# Computed Interface Mutations in a Nanobody Against an SCP2 Domain-Containing Protein

The target was an SCP2 domain-containing protein from an unclassified Candidatus Aminicenantes bacterium; the binder was a nanobody.

Target sequence: MAYFKDEKEMLDVQRAFFSKVASDPEVGPQLRASKLIIRFISRDPEGTVTIDCRGAAEEGKYFGVAFGESPLSPDITLTTSADLGHEFWLGKANMVNALFSGKAKASGDVSLAMKFLPSLKRIAAIYKQVLTALDRQDLLLK

Starting nanobody sequence: QVQLVETGGGLVQPGGSLRLSCTASGFDISYALVTWYRQAPGKQRELVAVILVVLDQTNYTDSVRGRFTISRDNTKNMVYLQMNSLKPEDTAVYYCNVNLGKSWGQGTQVTVSS

Predicted structure:
């Protein structure tokens, strides 16, 4: 059984999550400083998020976030199932195993993303806070 | 300014063990992706083992799974590769790499021969 019943449920979580990351005073500046455009593509359900660390950001945000189609050319694209993506944001997915097996596909210069490794634990903490704020503690189990 | 030093190689008989060390300077491995590669004469460099230190996630190429173990000591800024049940096919120069970087050390030679 999939973690998300449909695209709307996944997007409700993702909008809250990326909004909170974009305003986070620890992670936000690190992503902004990267100057990267990063795309995350989800399957089952389908969804696309584009992170824009080069363009103008809204007041109170360190970077832009777009859902769905975007004209931006990403430096890095990561494609996973929605379930694997959810486990990744929780900090529970073994992304090394996922890339070896082909369950996650990365394109572009992945070495550019290594500067975000120090932020992964805080990103997972933000994701858990968002799930709790949305009264979705059922998603913390896996 | 990032420097990588591999140590612990040597000559060993088939079935023997060696422990390789990777010492990194100029950055903190606690949040790094550290990868061991090896290169045998006339072959391309191949991935052996990887650790994403911040999440304590590891993986291995199939030919070494169950025989090799990657680990770390964050207080010494070191990563290790414990190599057990060594085979002649494991003969290579072993390199560590941090964050998929383009800088390489000199490596450490492992020779498995009777």
């Amino acid at each position: 059984m999939a973690y998300f019943k449909d695209e709307k449920e996944m997007l409700d979580v993702q909008r809250a999550f990326f909004s909170k990351v974009a305003s986070d005073p620890e992670v936000g500046p690190q992503l902004r400083a990267s100057k990267l455009i990063i795309r995350f593509i989800s399957r089952d359900p389908e969804g696309t998020v584009t992170i824009d660390c080069r363009g103008a950001a809204e007041e109170g945000k360190y970077f832009g976030v777009a859902f769905g189609e975007s004209p931006l050319s990403p430096d890095i694209t990561l494609t996973t199932s929605a379930d694997l993506g959810h486990e990744f944001w929780l900090g529970k997915a073994n992304m090394v195993n996922a890339l070896f097996s082909g369950k996650a596909k990365a394109s572009g210069d992945v070495s550019l993303a290594m500067k975000f490794l120090p932020s992964l634990k805080r990103i997972a903490a933000i994701y858990k806070q968002v799930l709790t704020a949305l009264d979705r503690q059922d998603l913390l189990l896996k | 300014q990032v420097q990588l030093v591999e140590t612990g190689g040597g000559l060993v008989q088939p079935g023997g063990s060696l422990r390789l060390s990777c010492t990194a300077s100029g950055f903190d491995i606690s949040y790094a992706l550290v990868t061991w590669y090896r290169q045998a004469p006339g072959k391309q460099r191949e991935l052996v083992a990887v650790i994403l230190v911040v999440l304590d996630q590891t993986n291995y190429t199939d030919s070494v799974r169950g025989r090799f173990t990657i680990s770390r000591d964050n207080t010494k800024n070191m990563v290790y590769l414990q190599m057990n049940s060594l085979k002649p096919e494991d003969t290579a120069v072993y390199y560590c790499n941090v964050n998929l970087g383009k800088s390489w050390g000199q490596g450490t030679q492992v020779t498995v021969s009777s």

Residues were numbered sequentially along each chain, not by an antibody scheme. The labels "better" and "worse" here come from computed interface predictions, as do the structures; no affinity was measured.

The modelled site was a largely apolar surface built from two helical stretches of the target (V96, L99, F100 and V110, M114, L117, P118, L120), bordered by A106 and S107 on a strand and by polar N94 and N97. All three CDRs of the nanobody faced it. Each mutant was compared with the template, the best design at that point.

## 1. L55W + Q57L

Both mutations lay in CDR2. In the template, L55 packed against the target's L120, while the Q57 side chain hydrogen-bonded to the backbone of A93 and M95 and packed on N94.

Now, when it comes to L55W + Q57L, predicted binding to the target got far worse. The template was kept. The model gave no firm placement for either new side chain. Leucine cannot replace glutamine's hydrogen bonds, a likely contributor, though the mutations were not separated.

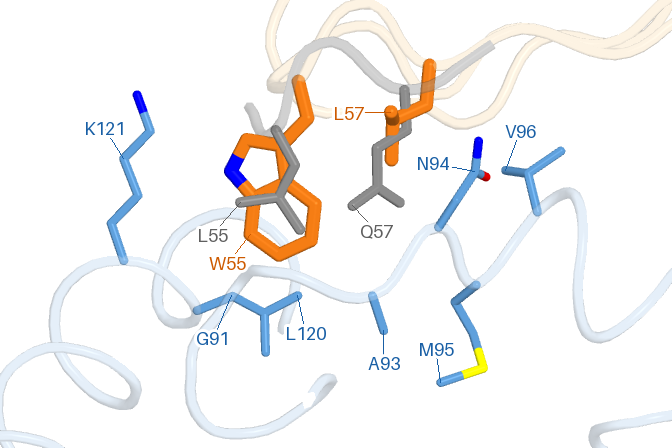
Close-up of L55W and Q57L, with old side chains gray, new ones orange and target residues blue, including N94, M95 and L120. These views use one predicted model apiece and draw its polar contacts as dashes; some don't hold up in repeat predictions, and the text doesn't count them.

## 2. T58I + N99Y

T58, in CDR2, made only marginal contact with the target's N94 and N97. N99, in CDR3, packed on M114.

T58I + N99Y was evaluated for its effect on binding to the target, and the predicted call was favorable. The mutant became the template. The nanobody shifted in its modelled pose: Y99 now lay near L99, V110 and S111, F27 packed on M114, and Y31 reached L117. A larger aromatic side chain at 99 probably suited this apolar area better than asparagine, but T58I may have contributed.

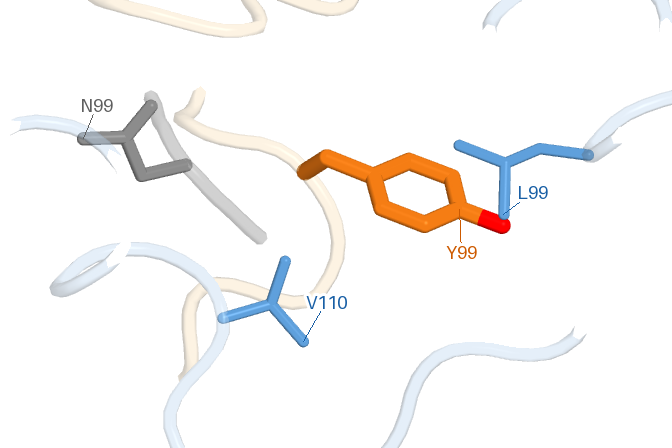
Close-up of N99Y, with the old binder laid onto the new pose, beside target residues L99 and V110.

## 3. S30K + V50I

S30, in CDR1, had no steady target contact. V50, in CDR2, packed on the target's V96 and F100.

Against the target, the S30K + V50I variant was predicted to perform on par with the template, which was retained. K30 also lacked a steady contact, and I50 kept F100 but lost V96. Valine and isoleucine are both aliphatic, which may explain the small net effect.

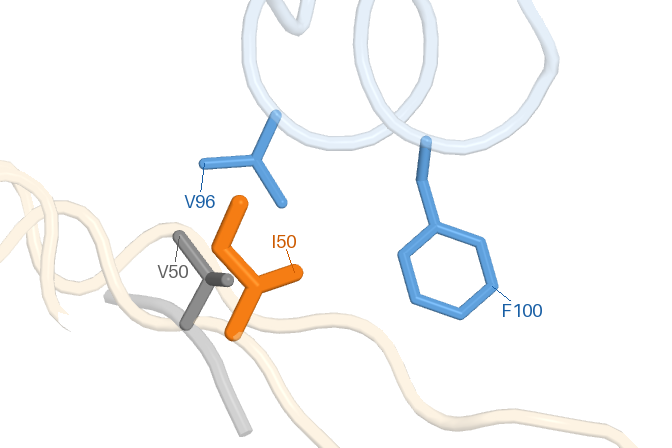
Close-up of V50I beside target residues V96 and F100.

## 4. L52I + L100P

L52, in CDR2, lightly touched the target's V96 and L117; L100, in CDR3, lightly touched A106 and V110.

Now, when it comes to L52I + L100P, predicted binding to the target got far worse, and the template stood. Neither new residue was placed reliably. Proline restricts the backbone, so it may have disturbed CDR3, but the pair leaves the cause unresolved.

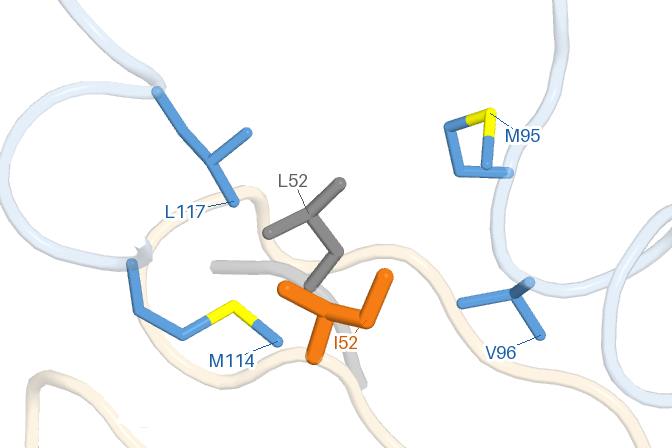
Close-up of L52I near target residues V96, M114 and L117.

## 5. F27W + L52Y

F27, in CDR1, packed on the target's M114. L52 still sat lightly between V96 and L117.

F27W + L52Y was evaluated for its effect on binding to the target, and the predicted call was strongly unfavorable. The template was unchanged. W27 kept M114, Y52 packed on L117, and CDR3 even gained contacts with L99 and A106. These contacts do not explain the large loss.

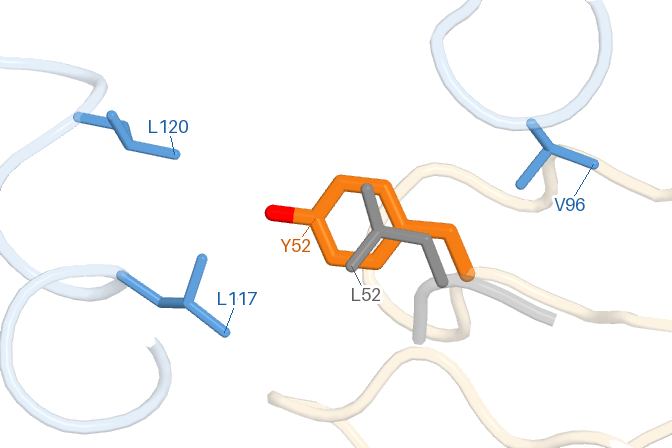
Close-up of L52Y beside target residues V96, L117 and L120.

## 6. S30K + V54W

Neither S30 in CDR1 nor V54 in CDR2 had a steady target contact in the template.

Against the target, the S30K + V54W variant was predicted to perform better than the template, and both mutations were carried forward. W54 packed on the target's L117 and P118, whereas K30 still touched nothing steadily. L52 regained L117, Y99 packed on L99, and L100 on A106; F27 lost M114, and Y31 lost L117. The broad aromatic surface of W54 offers a plausible reason, although S30K was not tested alone.

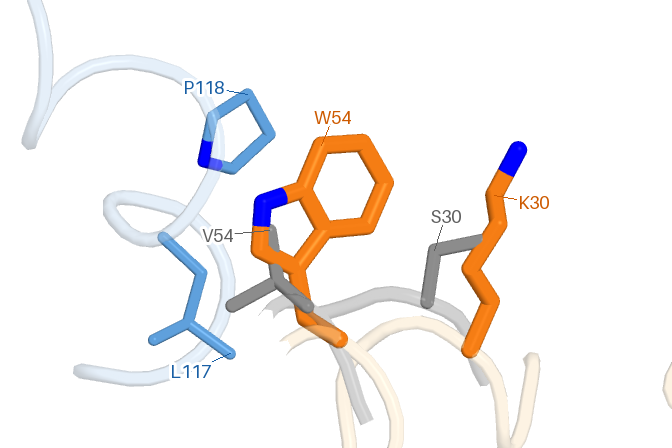
Close-up of S30K and V54W beside target residues L117 and P118.

## 7. Y99F + L100Y

In CDR3, Y99 packed on the target's L99, and L100 on A106 and S107.

Now, when it comes to Y99F + L100Y, predicted binding to the target got far worse. The template was retained. Both replacements kept those contacts, but Q57 lost its hydrogen bond to the backbone of A93. Tyrosine's extra bulk at 100 may have been poorly tolerated; the contacts alone do not settle it.

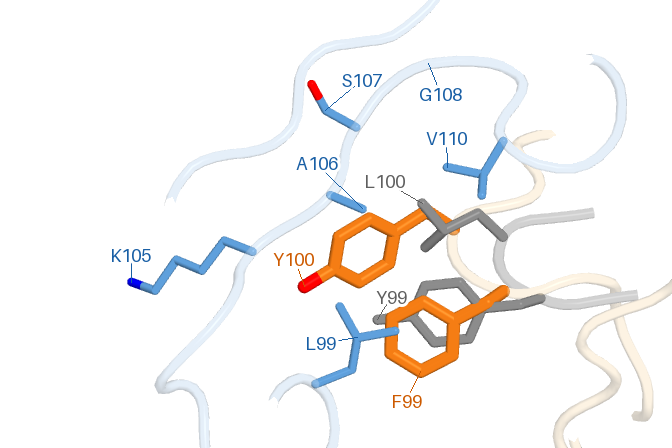
Close-up of Y99F and L100Y beside target residues L99, A106 and S107.

## 8. V98T + Y99F

V98, in CDR3, grazed the target's S111, while neighboring Y99 packed on L99.

V98T + Y99F was evaluated for its effect on binding to the target, and the predicted call was unfavorable. The template did not change. T98 had no steady contact, F99 kept L99, and L100 lost S107. Threonine is more polar than valine, which may have weakened this edge, but the contribution of Y99F remained unknown.

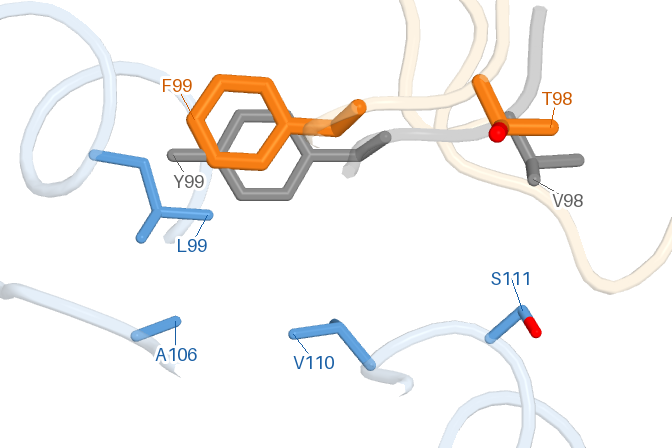
Close-up of V98T and Y99F beside target residues L99, V110 and S111.

## 9. Y31G + V98T

Y31, in CDR1, packed on the target's P118; V98 made its light contact with S111.

Against the target, the Y31G + V98T variant was predicted to perform far worse than the template, which remained in place. No dependable new contacts were modelled. Glycine removes the entire side chain that had covered P118, a probable part of the loss.

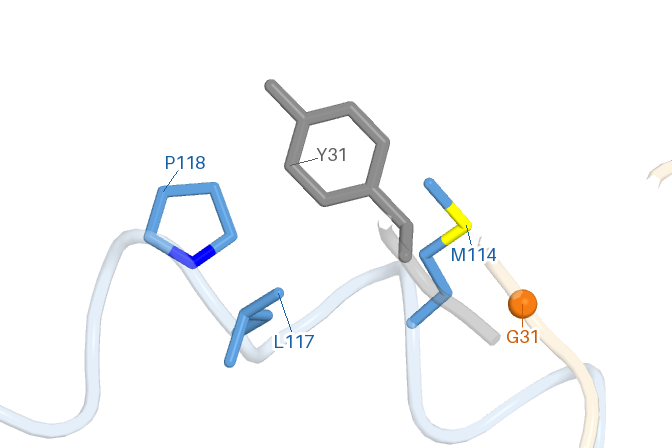
Close-up of Y31G near target residues M114, L117 and P118.

## 10. Q57Y + Y99V

The Q57 side chain hydrogen-bonded to the backbone of the target's A93, M95 and V96 and packed on N94 and V96. Y99 packed on L99.

Now, when it comes to Q57Y + Y99V, predicted binding to the target got far worse, so the template was kept. Neither replacement had a reliable placement. Tyrosine may not have reproduced glutamine's several hydrogen bonds, while valine offered less surface than Y99.

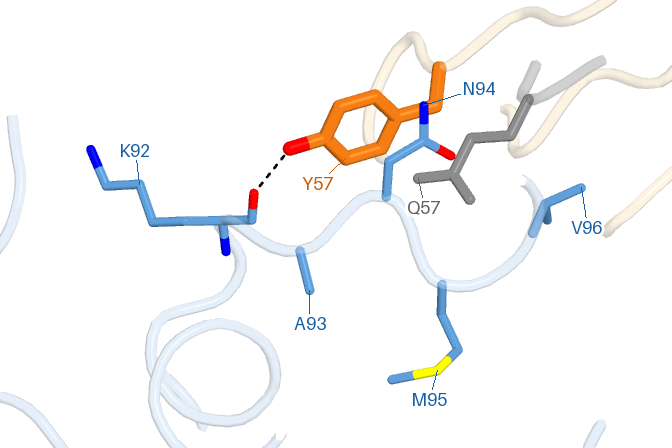
Close-up of Q57Y near target residues A93, N94, M95 and V96.

## 11. W54V + Y99N

W54 packed on the target's L117 and P118, and Y99 on L99.

W54V + Y99N was evaluated for its effect on binding to the target, and the predicted call was strongly unfavorable. The template stood. V54 retained only L117; N99 moved to S111 and M114, and L100 lost A106 and S107. Less apolar surface at both positions fits the decline.

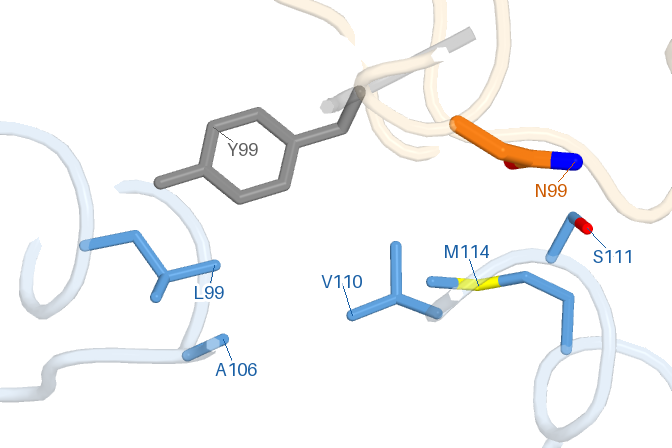
Close-up of Y99N beside target residues L99, S111 and M114.

## 12. Y31A + L33I

Both residues lay in CDR1. Y31 packed on the target's P118, and L33 made slight contact with V96, L99 and M114.

Against the target, the Y31A + L33I variant was predicted to perform far worse than the template, which was not replaced. A31 contacted S111 instead of P118, I33 only brushed L99 and V110, and W54 lost P118. Alanine's small side chain probably left P118 less covered.

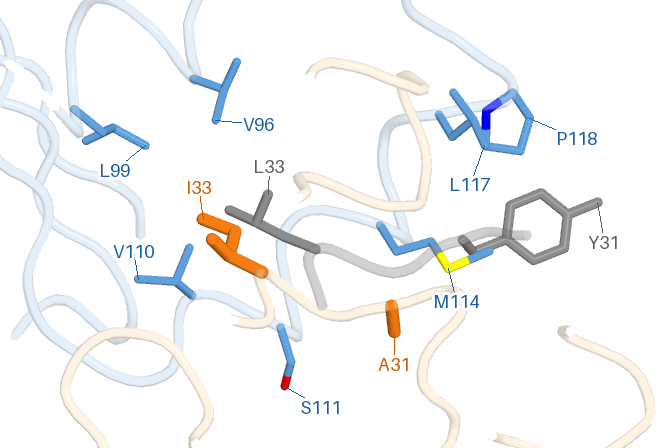
Close-up of Y31A and L33I beside target residues S111, M114 and P118.

## 13. Y31I + A32G

Y31 packed on the target's P118, and adjacent A32 lightly touched M114.

Now, when it comes to Y31I + A32G, predicted binding to the target got better, and this mutant became the template. I31 packed on K115 and P118, G32 had no steady contact, L33 packed on M114, and V98 on S111. Isoleucine is compact yet apolar enough to cover P118, a likely benefit; A32G's share was not isolated.

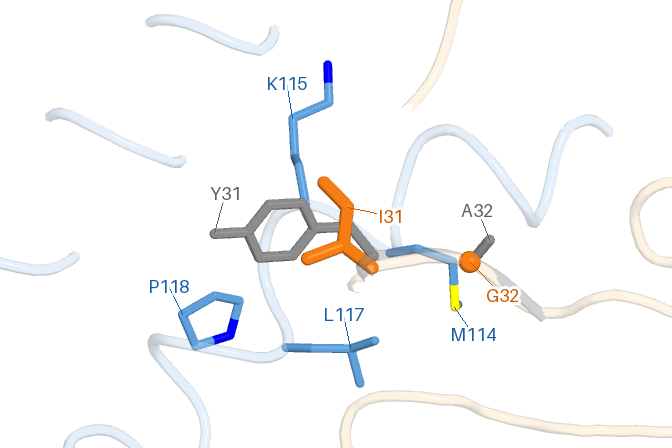
Close-up of Y31I and A32G beside target residues M114, K115 and P118.

## 14. L33M + N59Y

L33 packed on the target's M114. N59, in CDR2, hydrogen-bonded to N97 and packed on F100.

L33M + N59Y was evaluated for its effect on binding to the target, and the predicted call was unfavorable. The template was retained. M33 reached F100 as well as M114, and Y59 packed on V96, N97, F100 and S101, but the N97 hydrogen bond was gone. I31 also lost P118, and Y99 lost L99. Added contact apparently did not offset these losses.

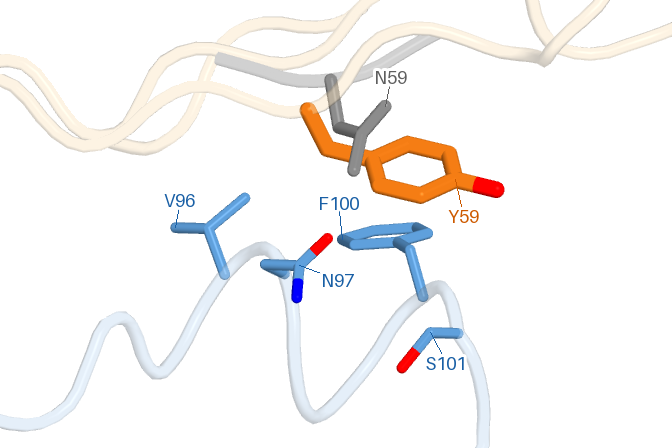
Close-up of N59Y beside target residues V96, N97, F100 and S101.

## 15. W54L + I58T

W54 packed on the target's L117 and P118; I58 lightly touched V96 and N97.

Against the target, the W54L + I58T variant was predicted to perform worse than the template, which was kept. Both replacements preserved the listed contacts. Leucine has less surface than tryptophan, and threonine is more polar than isoleucine, so either could have contributed.

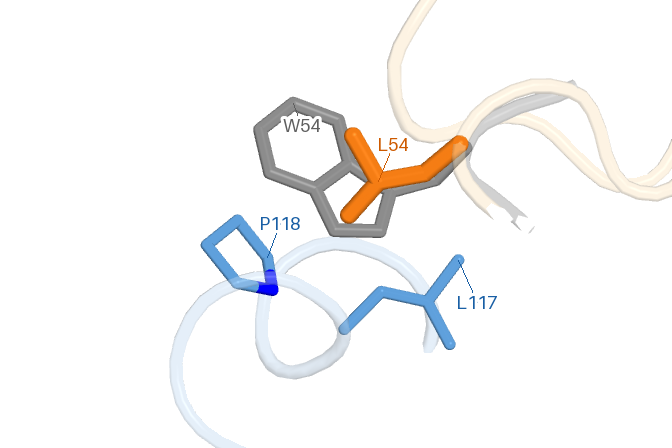
Close-up of W54L beside target residues L117 and P118.

## 16. I58F + L100V

I58 lay lightly against the target's V96 and N97, while L100 packed on A106 and S107.

Now, when it comes to I58F + L100V, predicted binding to the target got far worse, leaving the template in place. Neither new side chain was placed with confidence. Valine is shorter than leucine and may have filled the A106 area less well, but I58F could equally be responsible.

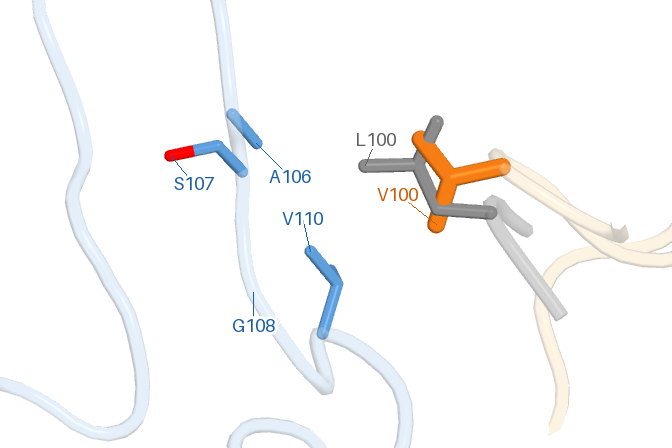
Close-up of L100V near target residues A106, S107 and V110.

## 17. I58T + Y99N

I58 again made slight contact with the target's V96 and N97, and Y99 packed on L99.

I58T + Y99N was evaluated for its effect on binding to the target, and the predicted call was strongly unfavorable. The template was unchanged. No firm replacement contacts emerged. Both mutations increased polarity beside a mainly apolar surface, a reasonable but unseparated explanation.

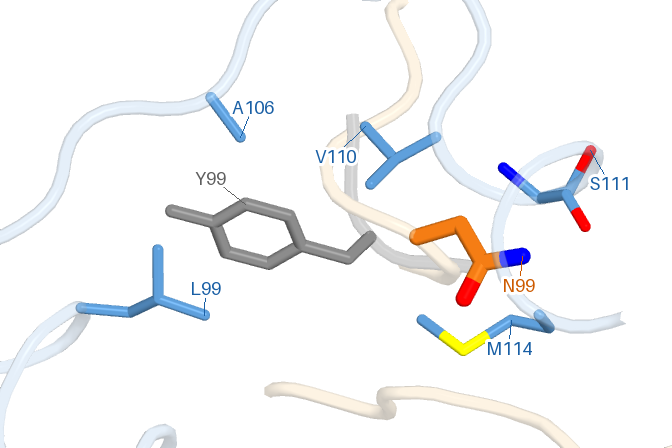
Close-up of Y99N near target residues L99, V110 and M114.

## 18. W54F + L55I

W54 packed on the target's L117 and P118, and neighboring L55 on L117.

Against the target, the W54F + L55I variant was predicted to perform far worse than the template, which was retained. F54 kept both contacts, but I55 had none that was steady, and I31 lost P118. Reduced apolar coverage around L117 and P118 is a plausible cause.

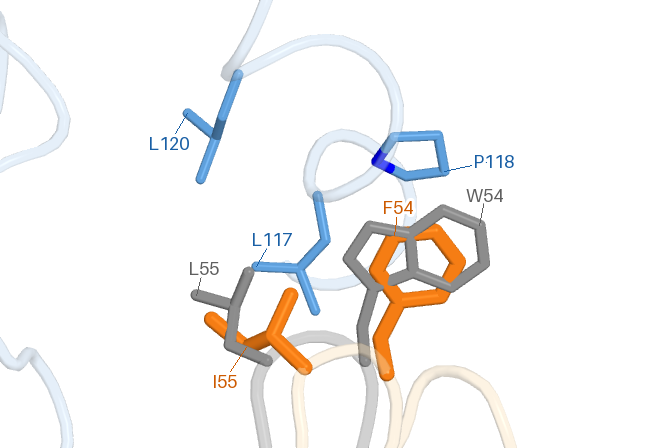
Close-up of W54F and L55I beside target residues L117, P118 and L120.

## Final design and lessons

The best design was the Y31I + A32G mutant, which also carried S30K, V54W, T58I and N99Y. It was predicted to bind far better than the starting nanobody.

Final nanobody sequence: QVQLVETGGGLVQPGGSLRLSCTASGFDIKIGLVTWYRQAPGKQRELVAVILVWLDQINYTDSVRGRFTISRDNTKNMVYLQMNSLKPEDTAVYYCNVYLGKSWGQGTQVTVSS

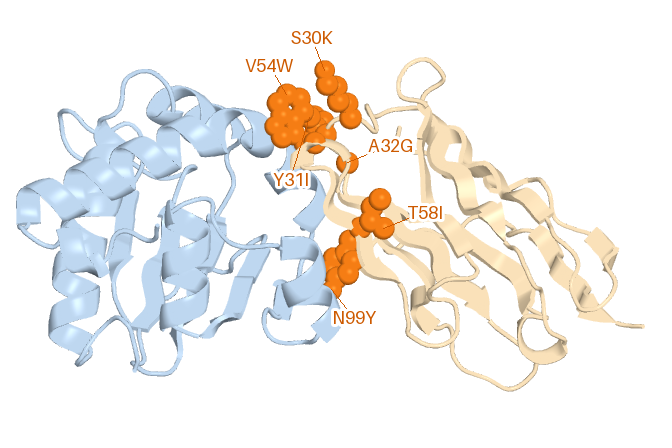
The whole final complex, with the target pale blue, the binder pale orange and side chains that differ from the start shown as orange spheres.

The predictions favor a mostly apolar nanobody surface with a few well-placed polar groups. At 54, tryptophan over L117 and P118 was favored; valine, leucine and phenylalanine all appeared in weaker pairs. At 31, isoleucine did well over K115 and P118, whereas glycine and alanine accompanied large losses. Tyrosine at 99 suited L99; phenylalanine, valine and asparagine never accompanied a gain. Leucine at 33, 52, 55 and 100 also appears worth keeping, and position 50 seems to accept either valine or isoleucine.

Polarity matters at the rim: Q57 hydrogen-bonds to the target backbone at M95 and V96, and N59 to N97. Replacing either coincided with worse predictions. Changes to avoid are those that remove these polar groups, shrink the apolar cover near P118, or place proline, tyrosine or valine at 100. Because every mutant combined two mutations, these remain preferences for positions, not proven single-residue effects.